User: The target is a STAS/SEC14 domain-containing protein from Colwelliaceae, possibly just one domain of it.

Target sequence: MGEHGTYSVLLEGELLNINLSGMFNDLATNSLCQLIEAQIESLNGQRFFILLNCIDYQGSTPEAHDISNQHALWLKQQNCVASAIVYKQNFYFNIAKSQQPALSKSKKRKEFFNMQAAKGWLVSLF

Starting minibinder, 87 residues: SFDDIEEEILNDPELFEEALEEFKDYISEETIEAIKALYDDDENREAAVQMLRLAVRAREAGFSRDLINRTVSSAVKAQKKFLKEQQ

Predicted starting complex, target first:
């Protein structure tokens, strides 16, 4: 099976925009994480903010959660000022939090039910 | 689609059982019974329906039977862990 799950990653100044759609397998998750890591590394240690749009995210395979957890551990060592996570319902993200220990509670991460509120909060931190 | 009947499944145990039966050959008996137990609990019924939705989505994505089973079973374990930590 090829990649399953679709995504976009766009770095706009200090804001890293990530959009997820569908159900993610290990292949798509690995490609996504590699792209995010490359974007962050291109900043050469400069600070950044994350806007993660999970509105259309529909879950991940166990192997995809393992890959995401390793990525989250790596991300903790990066100069991320804040992350805003956006969803319509919290079920899928709660599963991710349970399966990815690296997503421990953080004052740097906040969850929202709409993109406008999330962007407003991040901008308030610029 | 599943999204069209999700509210009916929340209110109709026979429809839930019928839909879940489609996965008896895909998903382990232990996981099936755990999903049924969640459905029988008013506070966890929505989570049980979301587990069924996850199975449907994985099948629609073309996942193998083994991958469907591991994906849903892992989610059931995660939900149980989440509920335990809320205590």

What is the site like?

Expert: It spans target loops carrying His4, Met23 and Thr61 and a helix carrying Phe91, Ile95 and Gln99, mixing hydrophobic and polar surface. The binder meets it with helices 4 and 5 and the loop between them. All structures and outcomes here are computed predictions, with no binding measured.

User: In the first trial, is the binder with Lys36Leu and Phe63Tyr stronger or weaker than the start?

Expert: Weaker, by prediction. Binder position 36, in helix 3, has no lasting target contact either way. In the loop, tyrosine rests against target Met1, His4, Met23 and Thr61 just as phenylalanine does. Binder Ala78 loses target Gln99, but the contacts offer no clear explanation.

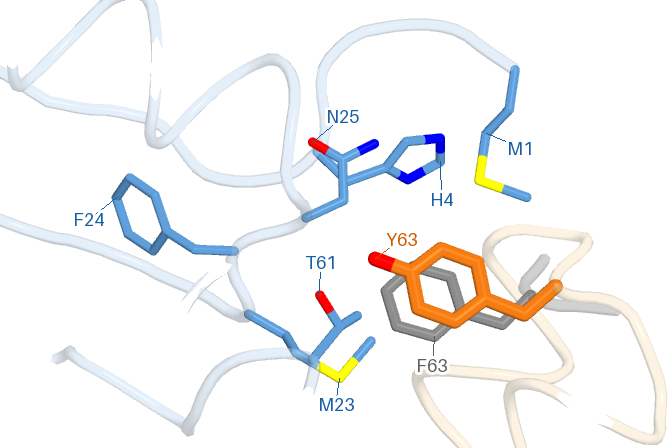
Phe63Tyr, with the old side chain gray, the new one orange, and target residues including His4, Met23 and Thr61 blue. Each close-up shows one of several predicted models, with close polar atoms joined by dashes; the text goes by what most predictions agree on, which may be fewer bonds.

User: Do Ala61Leu and Ser74Thr cost us any binding?

Expert: No, predicted binding improves, making this the running best. In helix 4, binder Ala61 reaches only target His4, while leucine also reaches Met23. In helix 5, position 74 trades a hydrogen bond to target Gln99 for packing against it. Binder Gln50 also gains a hydrogen bond to target Gln89. Covering the hydrophobic methionine plausibly helps, though neither mutation is tested alone.

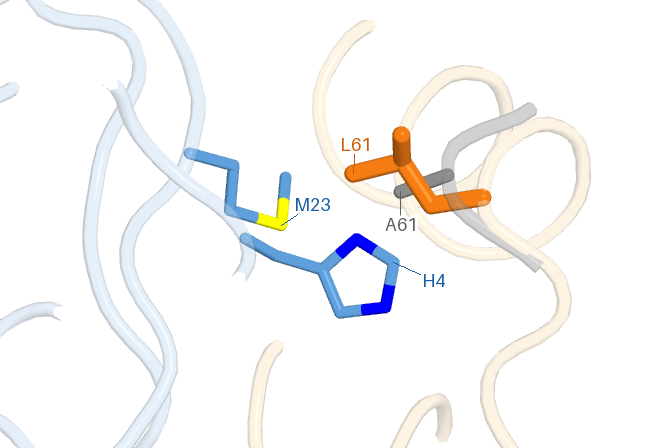
Ala61Leu beside target His4 and Met23.

User: If Met51Leu and Thr71Tyr were the only differences from the running best, would binding remain the same?

Expert: No, it is predicted to fall sharply. Binder position 51, in helix 4, keeps target Phe91. In helix 5, Thr71 only grazes the target, whereas tyrosine presses on target Met23, Ser60 and Pro62 and hydrogen-bonds to the Gln58 and Ser60 backbone. Binder Gln50 loses target Gln89, so fitting the ring may disturb the interface elsewhere.

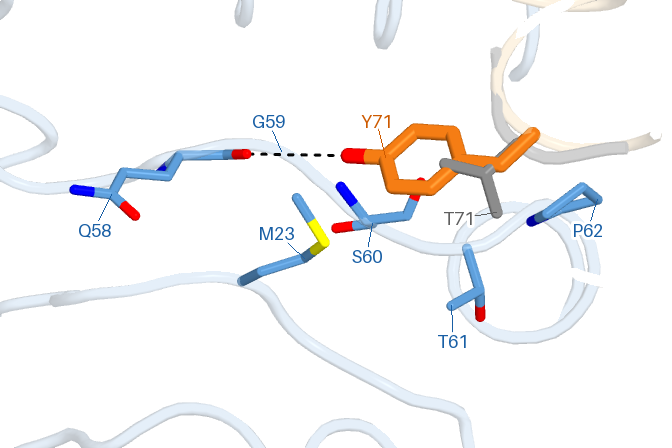
Thr71Tyr among target Met23, Gln58, Ser60 and Pro62.

User: Should I expect Gln50Glu and Thr71Ile to leave binding intact, or change it?

Expert: Expect a change for the better; both carry forward. In helix 4, binder Glu50 keeps glutamine's hydrogen bonds to target Gln89 and Tyr92. Binder Ile71 settles against target Thr61, which threonine only brushes, and binder Arg57 gains a hydrogen bond to target Tyr92. Isoleucine may fill a small gap, but the credit cannot be divided.

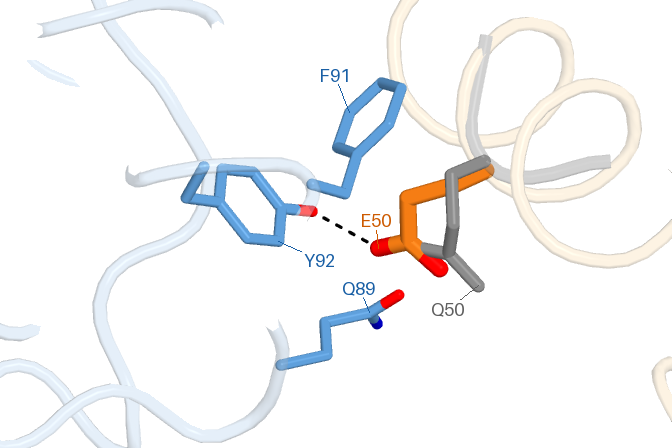
Gln50Glu with target Gln89, Phe91 and Tyr92.

User: In what direction, if any, would Arg57Lys and Ala78Leu move binding?

Expert: Steeply downward, in the prediction. In helix 4, lysine keeps target Met23 but lacks arginine's hydrogen bonds to target Tyr92 and the Gln58 backbone. In helix 5, leucine adds target Asn94 to alanine's Ile95 contact, while neighbouring binder Ala75 and Phe82 lose packing. The larger side chain may prop that helix away.

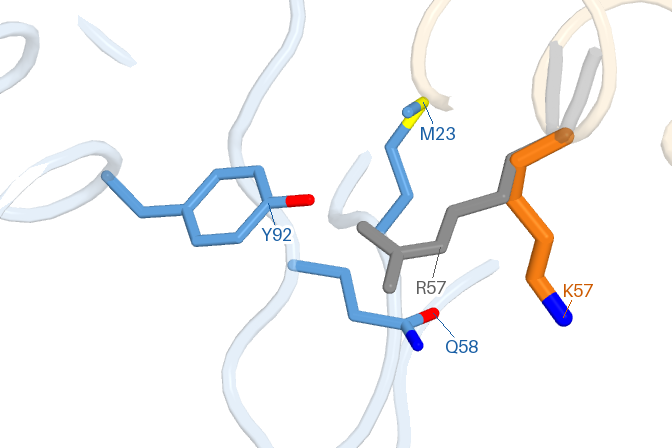
Arg57Lys near target Met23, Gln58 and Tyr92.

User: Are Leu54Phe, Arg57Ser and Arg70Lys likely to hurt the interaction?

Expert: Yes, the predicted loss is large. In helix 4, binder position 54 moves from target Phe91 to Met23, Gly59 and Tyr92, and Ser57 hardly reaches the target. In helix 5, Lys70 touches target Pro62 in place of arginine's salt bridge to target Glu63. Any of these could contribute.

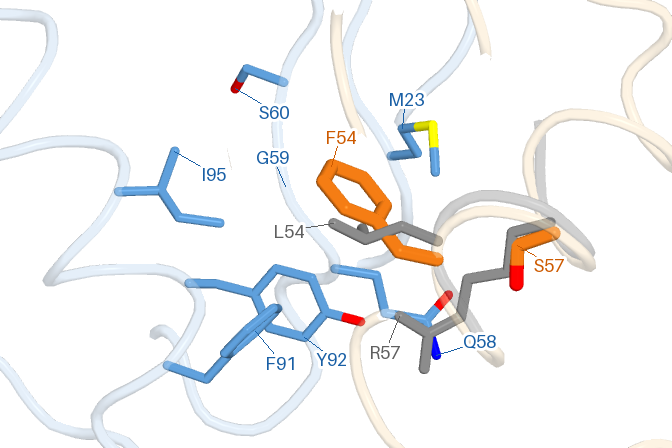
Leu54Phe and Arg57Ser with target Met23, Gly59, Phe91 and Tyr92.

User: Is the variant with Ala47Phe and Glu50Val stronger or weaker than the running best?

Expert: Much weaker, as modelled. Binder position 47, in helix 4, touches target Phe91 with either side chain. Binder Val50 still lies against target Phe91 and Tyr92 but cannot make glutamate's hydrogen bonds. Binder Met51 and Leu54 both lose target Phe91, suggesting that packing around this ring is disrupted.

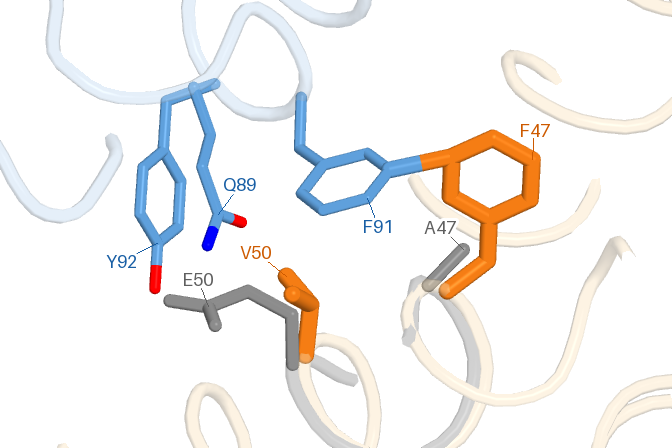
Glu50Val and Ala47Phe beside target Gln89, Phe91 and Tyr92.

User: Do Phe63Thr, Ala78Leu and Gln79Ser cost us anything?

Expert: Yes, a great deal of predicted binding. Beforehand, binder Phe63 covers target His4, Met23 and Thr61, while helix 5 positions 78 and 79 meet target Ile95 and skim Asn94, respectively. The variant cannot be placed reliably, so its contacts are unknown. Losing the loop's ring and crowding position 78 are both plausible causes.

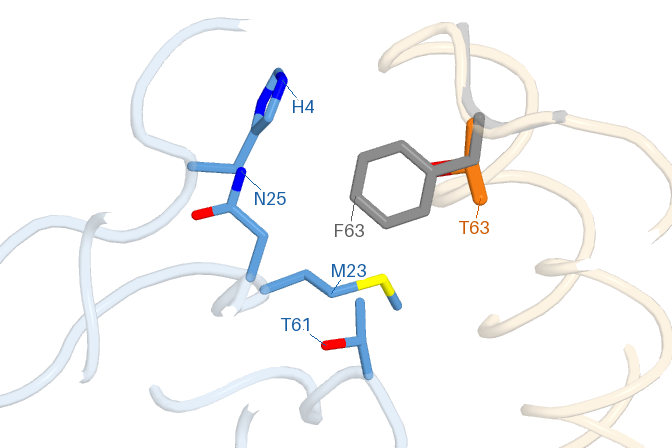
Phe63Thr, with the variant laid onto the earlier design's pose, near target His4, Met23 and Thr61.

User: With only Arg57Val and Ala58Met changed, would binding remain the same?

Expert: No, computed binding drops greatly. Binder Val57 makes none of arginine's contacts. Next to it in helix 4, Met58 presses on target Met23, which alanine only grazes, and binder Leu61 and Phe63 lose that residue. The longer side chain at 58 may displace them.

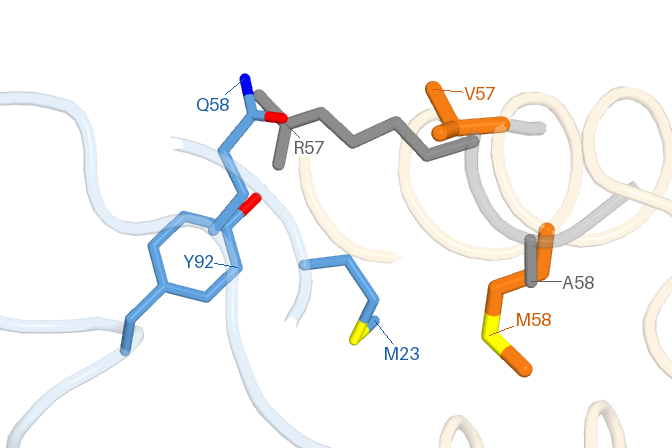
Arg57Val and Ala58Met with target Met23, Gln58 and Tyr92.

User: Would Glu50Phe, Ala58Trp and Ala75Met leave binding intact, or change it?

Expert: They change predicted binding much for the worse. Binder Phe50 touches target Gln89 and Phe91 without glutamate's hydrogen bonds. Binder Trp58 leans on target Met23, and Met75, in helix 5, keeps alanine's target partners, Phe91 and Ile95. Binder Leu54 loses target Phe91. The combined bulk may prevent a close fit.

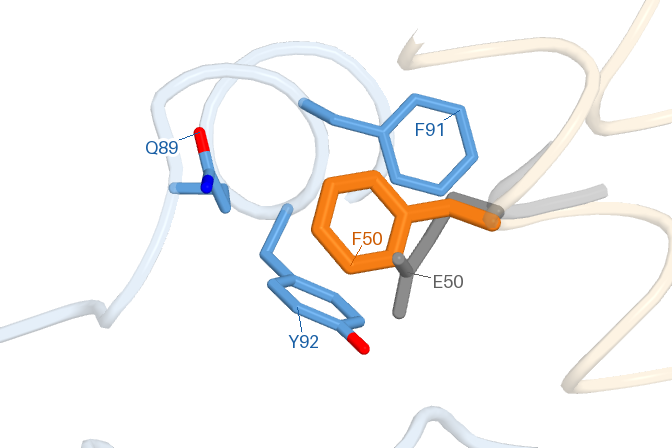
Glu50Phe near target Gln89, Phe91 and Tyr92.

User: Which way, if any, would Glu50Tyr and Ala78Leu move binding?

Expert: Downward, by prediction, and the binder shifts on the target. Its Tyr50 gives up the hydrogen bonds to target Gln89 and Tyr92 and lies against Tyr92, Ile95 and Gln99. Binder position 78 moves from target Ile95 to Gln99, while binder Met51 and Leu54 leave target Phe91. The original pose seems to accommodate this larger pair poorly.

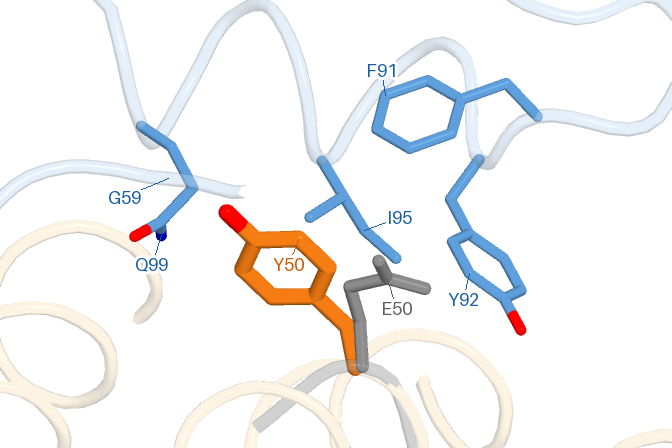
Glu50Tyr, with the old binder laid onto the new pose, beside target Tyr92, Ile95 and Gln99.

User: Are Glu50Gln and Ala78Tyr likely to hurt?

Expert: Yes, modelled binding suffers badly. Binder Gln50 keeps the hydrogen bond to target Tyr92 but loses the one to Gln89. Binder Tyr78 extends beyond target Ile95 to Ser98 and hydrogen-bonds to Asn94, yet binder Ala75 loses target Phe91 and Ile95. Again, bulk at 78 appears to gain contacts at a neighbour's expense.

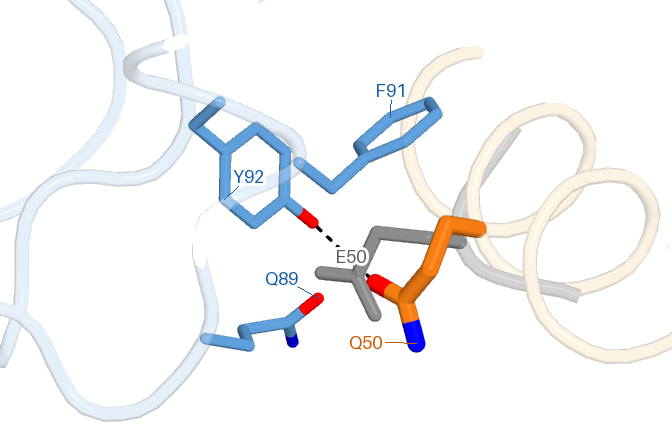
Glu50Gln with target Gln89, Phe91 and Tyr92.

User: Do Glu17Ala, Leu67Gly and Phe82His make a stronger or weaker binder?

Expert: A weaker one is predicted. Binder position 17, in helix 2, stays off the interface. In helix 5, glycine removes leucine's contact with target Thr61, while histidine keeps phenylalanine's contact with target Asn94. Lost packing and glycine's tendency to destabilize helices could both matter.

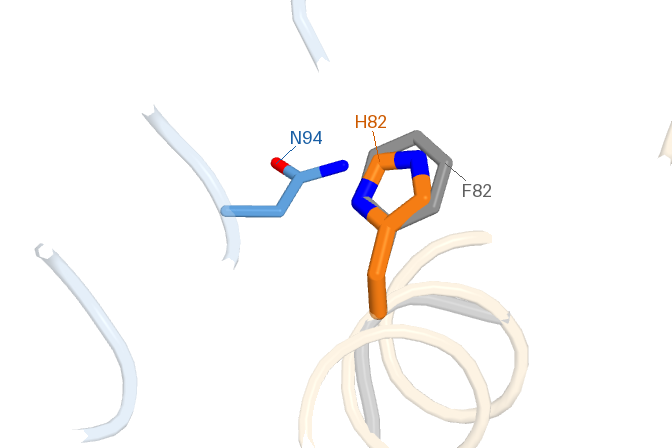
Phe82His beside target Asn94.

User: Do Glu17Ala, Arg57Val and Lys81Glu cost us any binding?

Expert: No, they gain predicted binding and become the running best. Binder position 17 still has no stable contact. Binder Val57 keeps target Met23 without arginine's hydrogen bonds, and binder Ala58 now settles against that methionine too. In helix 5, Glu81 hydrogen-bonds to target Ser98, which lysine scarcely reaches. Either change at the interface may help, and valine's presence here points toward Ala58Met as the problem in their earlier pairing.

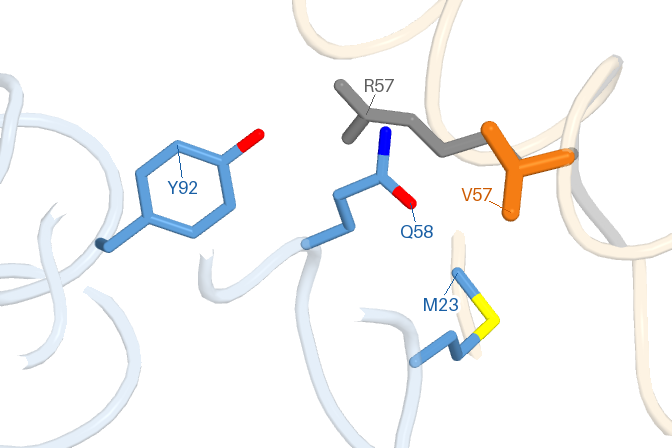
Arg57Val near target Met23, Gln58 and Tyr92.

User: If Ala47Ile and Ala78His were the only differences, would binding stay the same?

Expert: No, it is expected to decrease. Binder Ile47 firms up alanine's faint contact with target Phe91, and binder His78 adds target Asn94 and Ser98 to Ile95. However, binder Glu50 loses packing against target Gln89 and Tyr92, and binder Leu54 leaves target Met23. Enlarging these alanines may unseat helix 4.

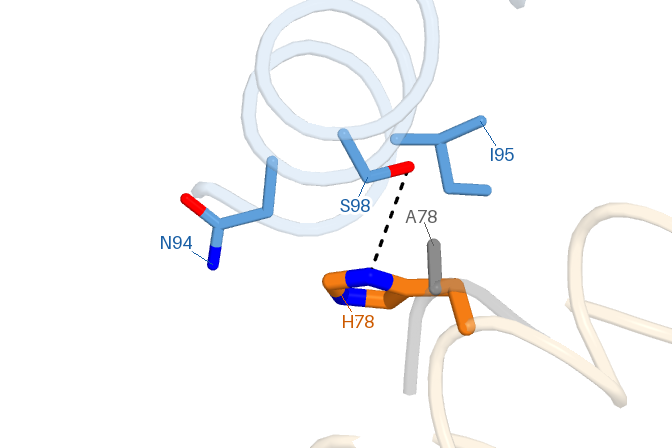
Ala78His with target Asn94, Ile95 and Ser98.

User: Should I expect Thr31Ile and Phe63Tyr to change binding?

Expert: Expect it to stay about intact, so the running best stands. Binder position 31, in helix 3, has no persistent contact before or after. Binder Tyr63 loses target Met1 but keeps His4, Met23 and Thr61, adding a hydrogen bond to His4. Retaining the ring seems to preserve most of the loop's packing.

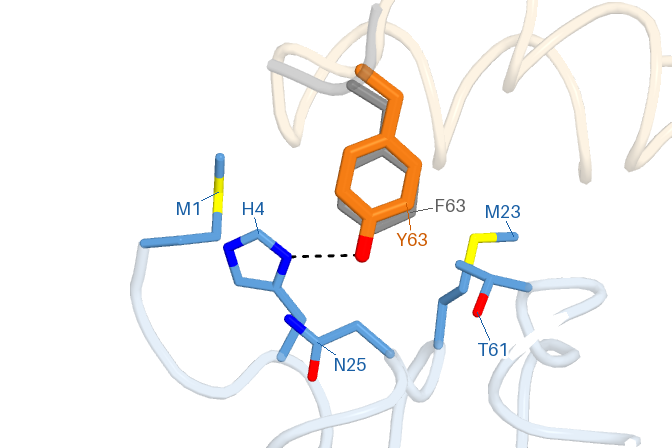
Phe63Tyr among target Met1, His4, Met23 and Thr61.

User: In what direction, if any, would Glu50Gln and Phe82Tyr move binding?

Expert: Predicted binding stays roughly put, and neither is kept. Binder Gln50 touches target Gln89 and Phe91 without glutamate's hydrogen bonds, and either ring at binder position 82 rests on target Asn94. Those bonds thus seem dispensable here, which casts suspicion on Ala78Tyr in the earlier Glu50Gln trial.

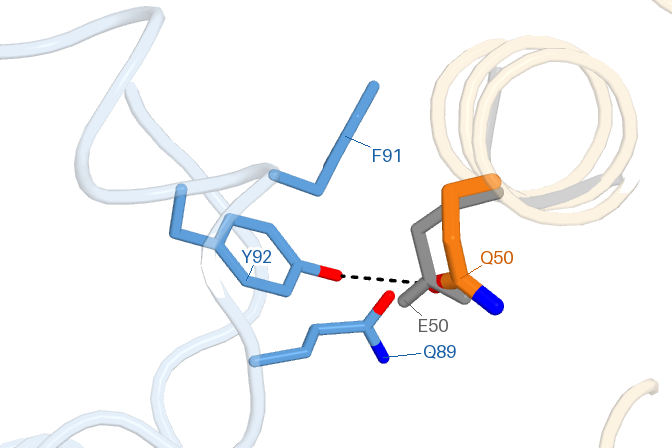
Glu50Gln beside target Gln89, Phe91 and Tyr92.

User: Are Ala58Phe and Gln79Val likely to hurt the interaction?

Expert: Yes, severely, according to the prediction. Binder Phe58 keeps alanine's contact with target Met23, but binder Phe63 loses it. Binder position 79 goes from skimming target Asn94 to touching Phe91, and the salt bridge from binder Glu85 to target Lys97 disappears. Crowding at 58 would fit the methionine and tryptophan trials, though Val79 may contribute.

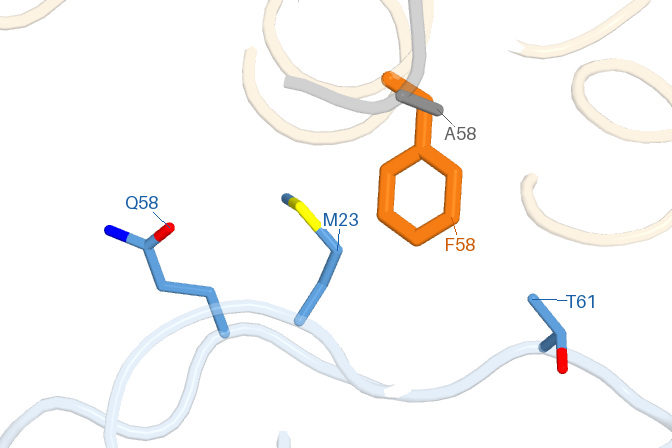
Ala58Phe near target Met23, Gln58 and Thr61.

User: Is the variant with Phe63Tyr and Lys84Ala stronger or weaker than the running best?

Expert: Neither; it is predicted to be about on par and is not adopted. Binder Tyr63 again loses target Met1 and hydrogen-bonds to His4. Binder position 84, in helix 5, has no regular partner as lysine or alanine. The added hydroxyl appears to bring no net benefit.

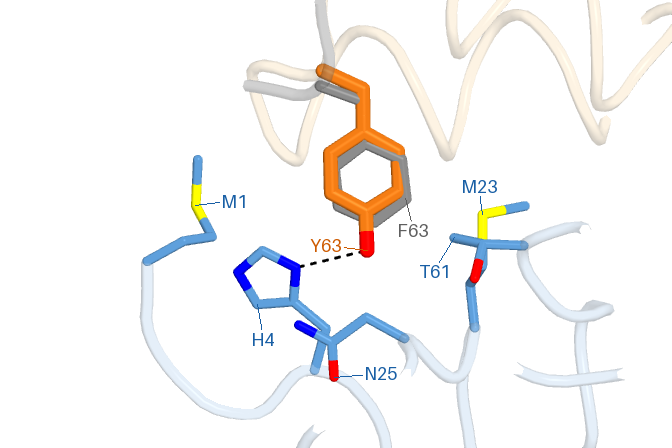
Phe63Tyr with target Met1, His4, Met23 and Thr61.

User: Which design is best overall?

Expert: The one carrying Glu17Ala, Gln50Glu, Arg57Val, Ala61Leu, Thr71Ile, Ser74Thr and Lys81Glu. It is predicted to bind far better than the start, with a confidently modelled interface.

Final sequence: SFDDIEEEILNDPELFAEALEEFKDYISEETIEAIKALYDDDENREAAVEMLRLAVVARELGFSRDLINRIVSTAVKAQKEFLKEQQ

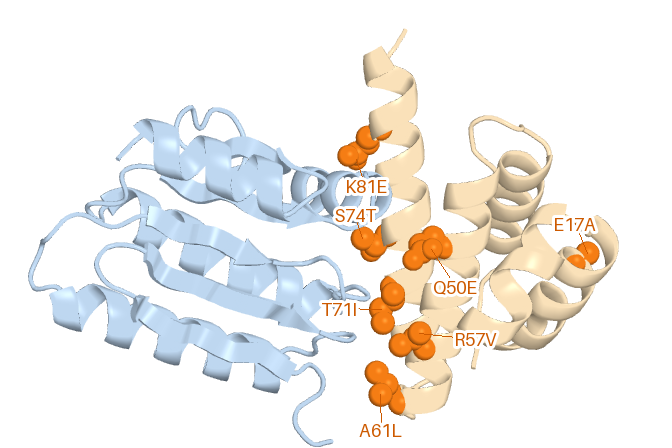
The whole final complex, with the target pale blue, the binder pale orange, and side chains that differ from the start as orange spheres.

User: What does this target want from a binder?

Expert: The predictions favor close hydrophobic packing on two patches. Around target Met23, His4 and Thr61, they favor aliphatic binder residues Val57, Leu61, Leu67 and Ile71, plus an aromatic ring at 63. On target Phe91 and Ile95, they favor binder Met51 and Leu54 alongside small Ala75 and Ala78. Nearby, binder Thr74 meets target Gln99, and phenylalanine or tyrosine at 82 covers target Asn94.

Among polar contacts, the favored design pairs binder Glu50 with target Gln89 and Tyr92, although glutamine also appears tolerated. Binder Glu81 hydrogen-bonds to target Ser98, and binder Arg70 and Glu85 form salt bridges with target Glu63 and Lys97, respectively.

The predictions disfavor variants that enlarge binder Ala47, Ala58 or Ala78, put valine or an aromatic at 50, or strip the large side chain from 63 or 67. Because the mutations come in groups, each preference is an inference, but a larger side chain's new contacts repeatedly coincide with lost packing elsewhere.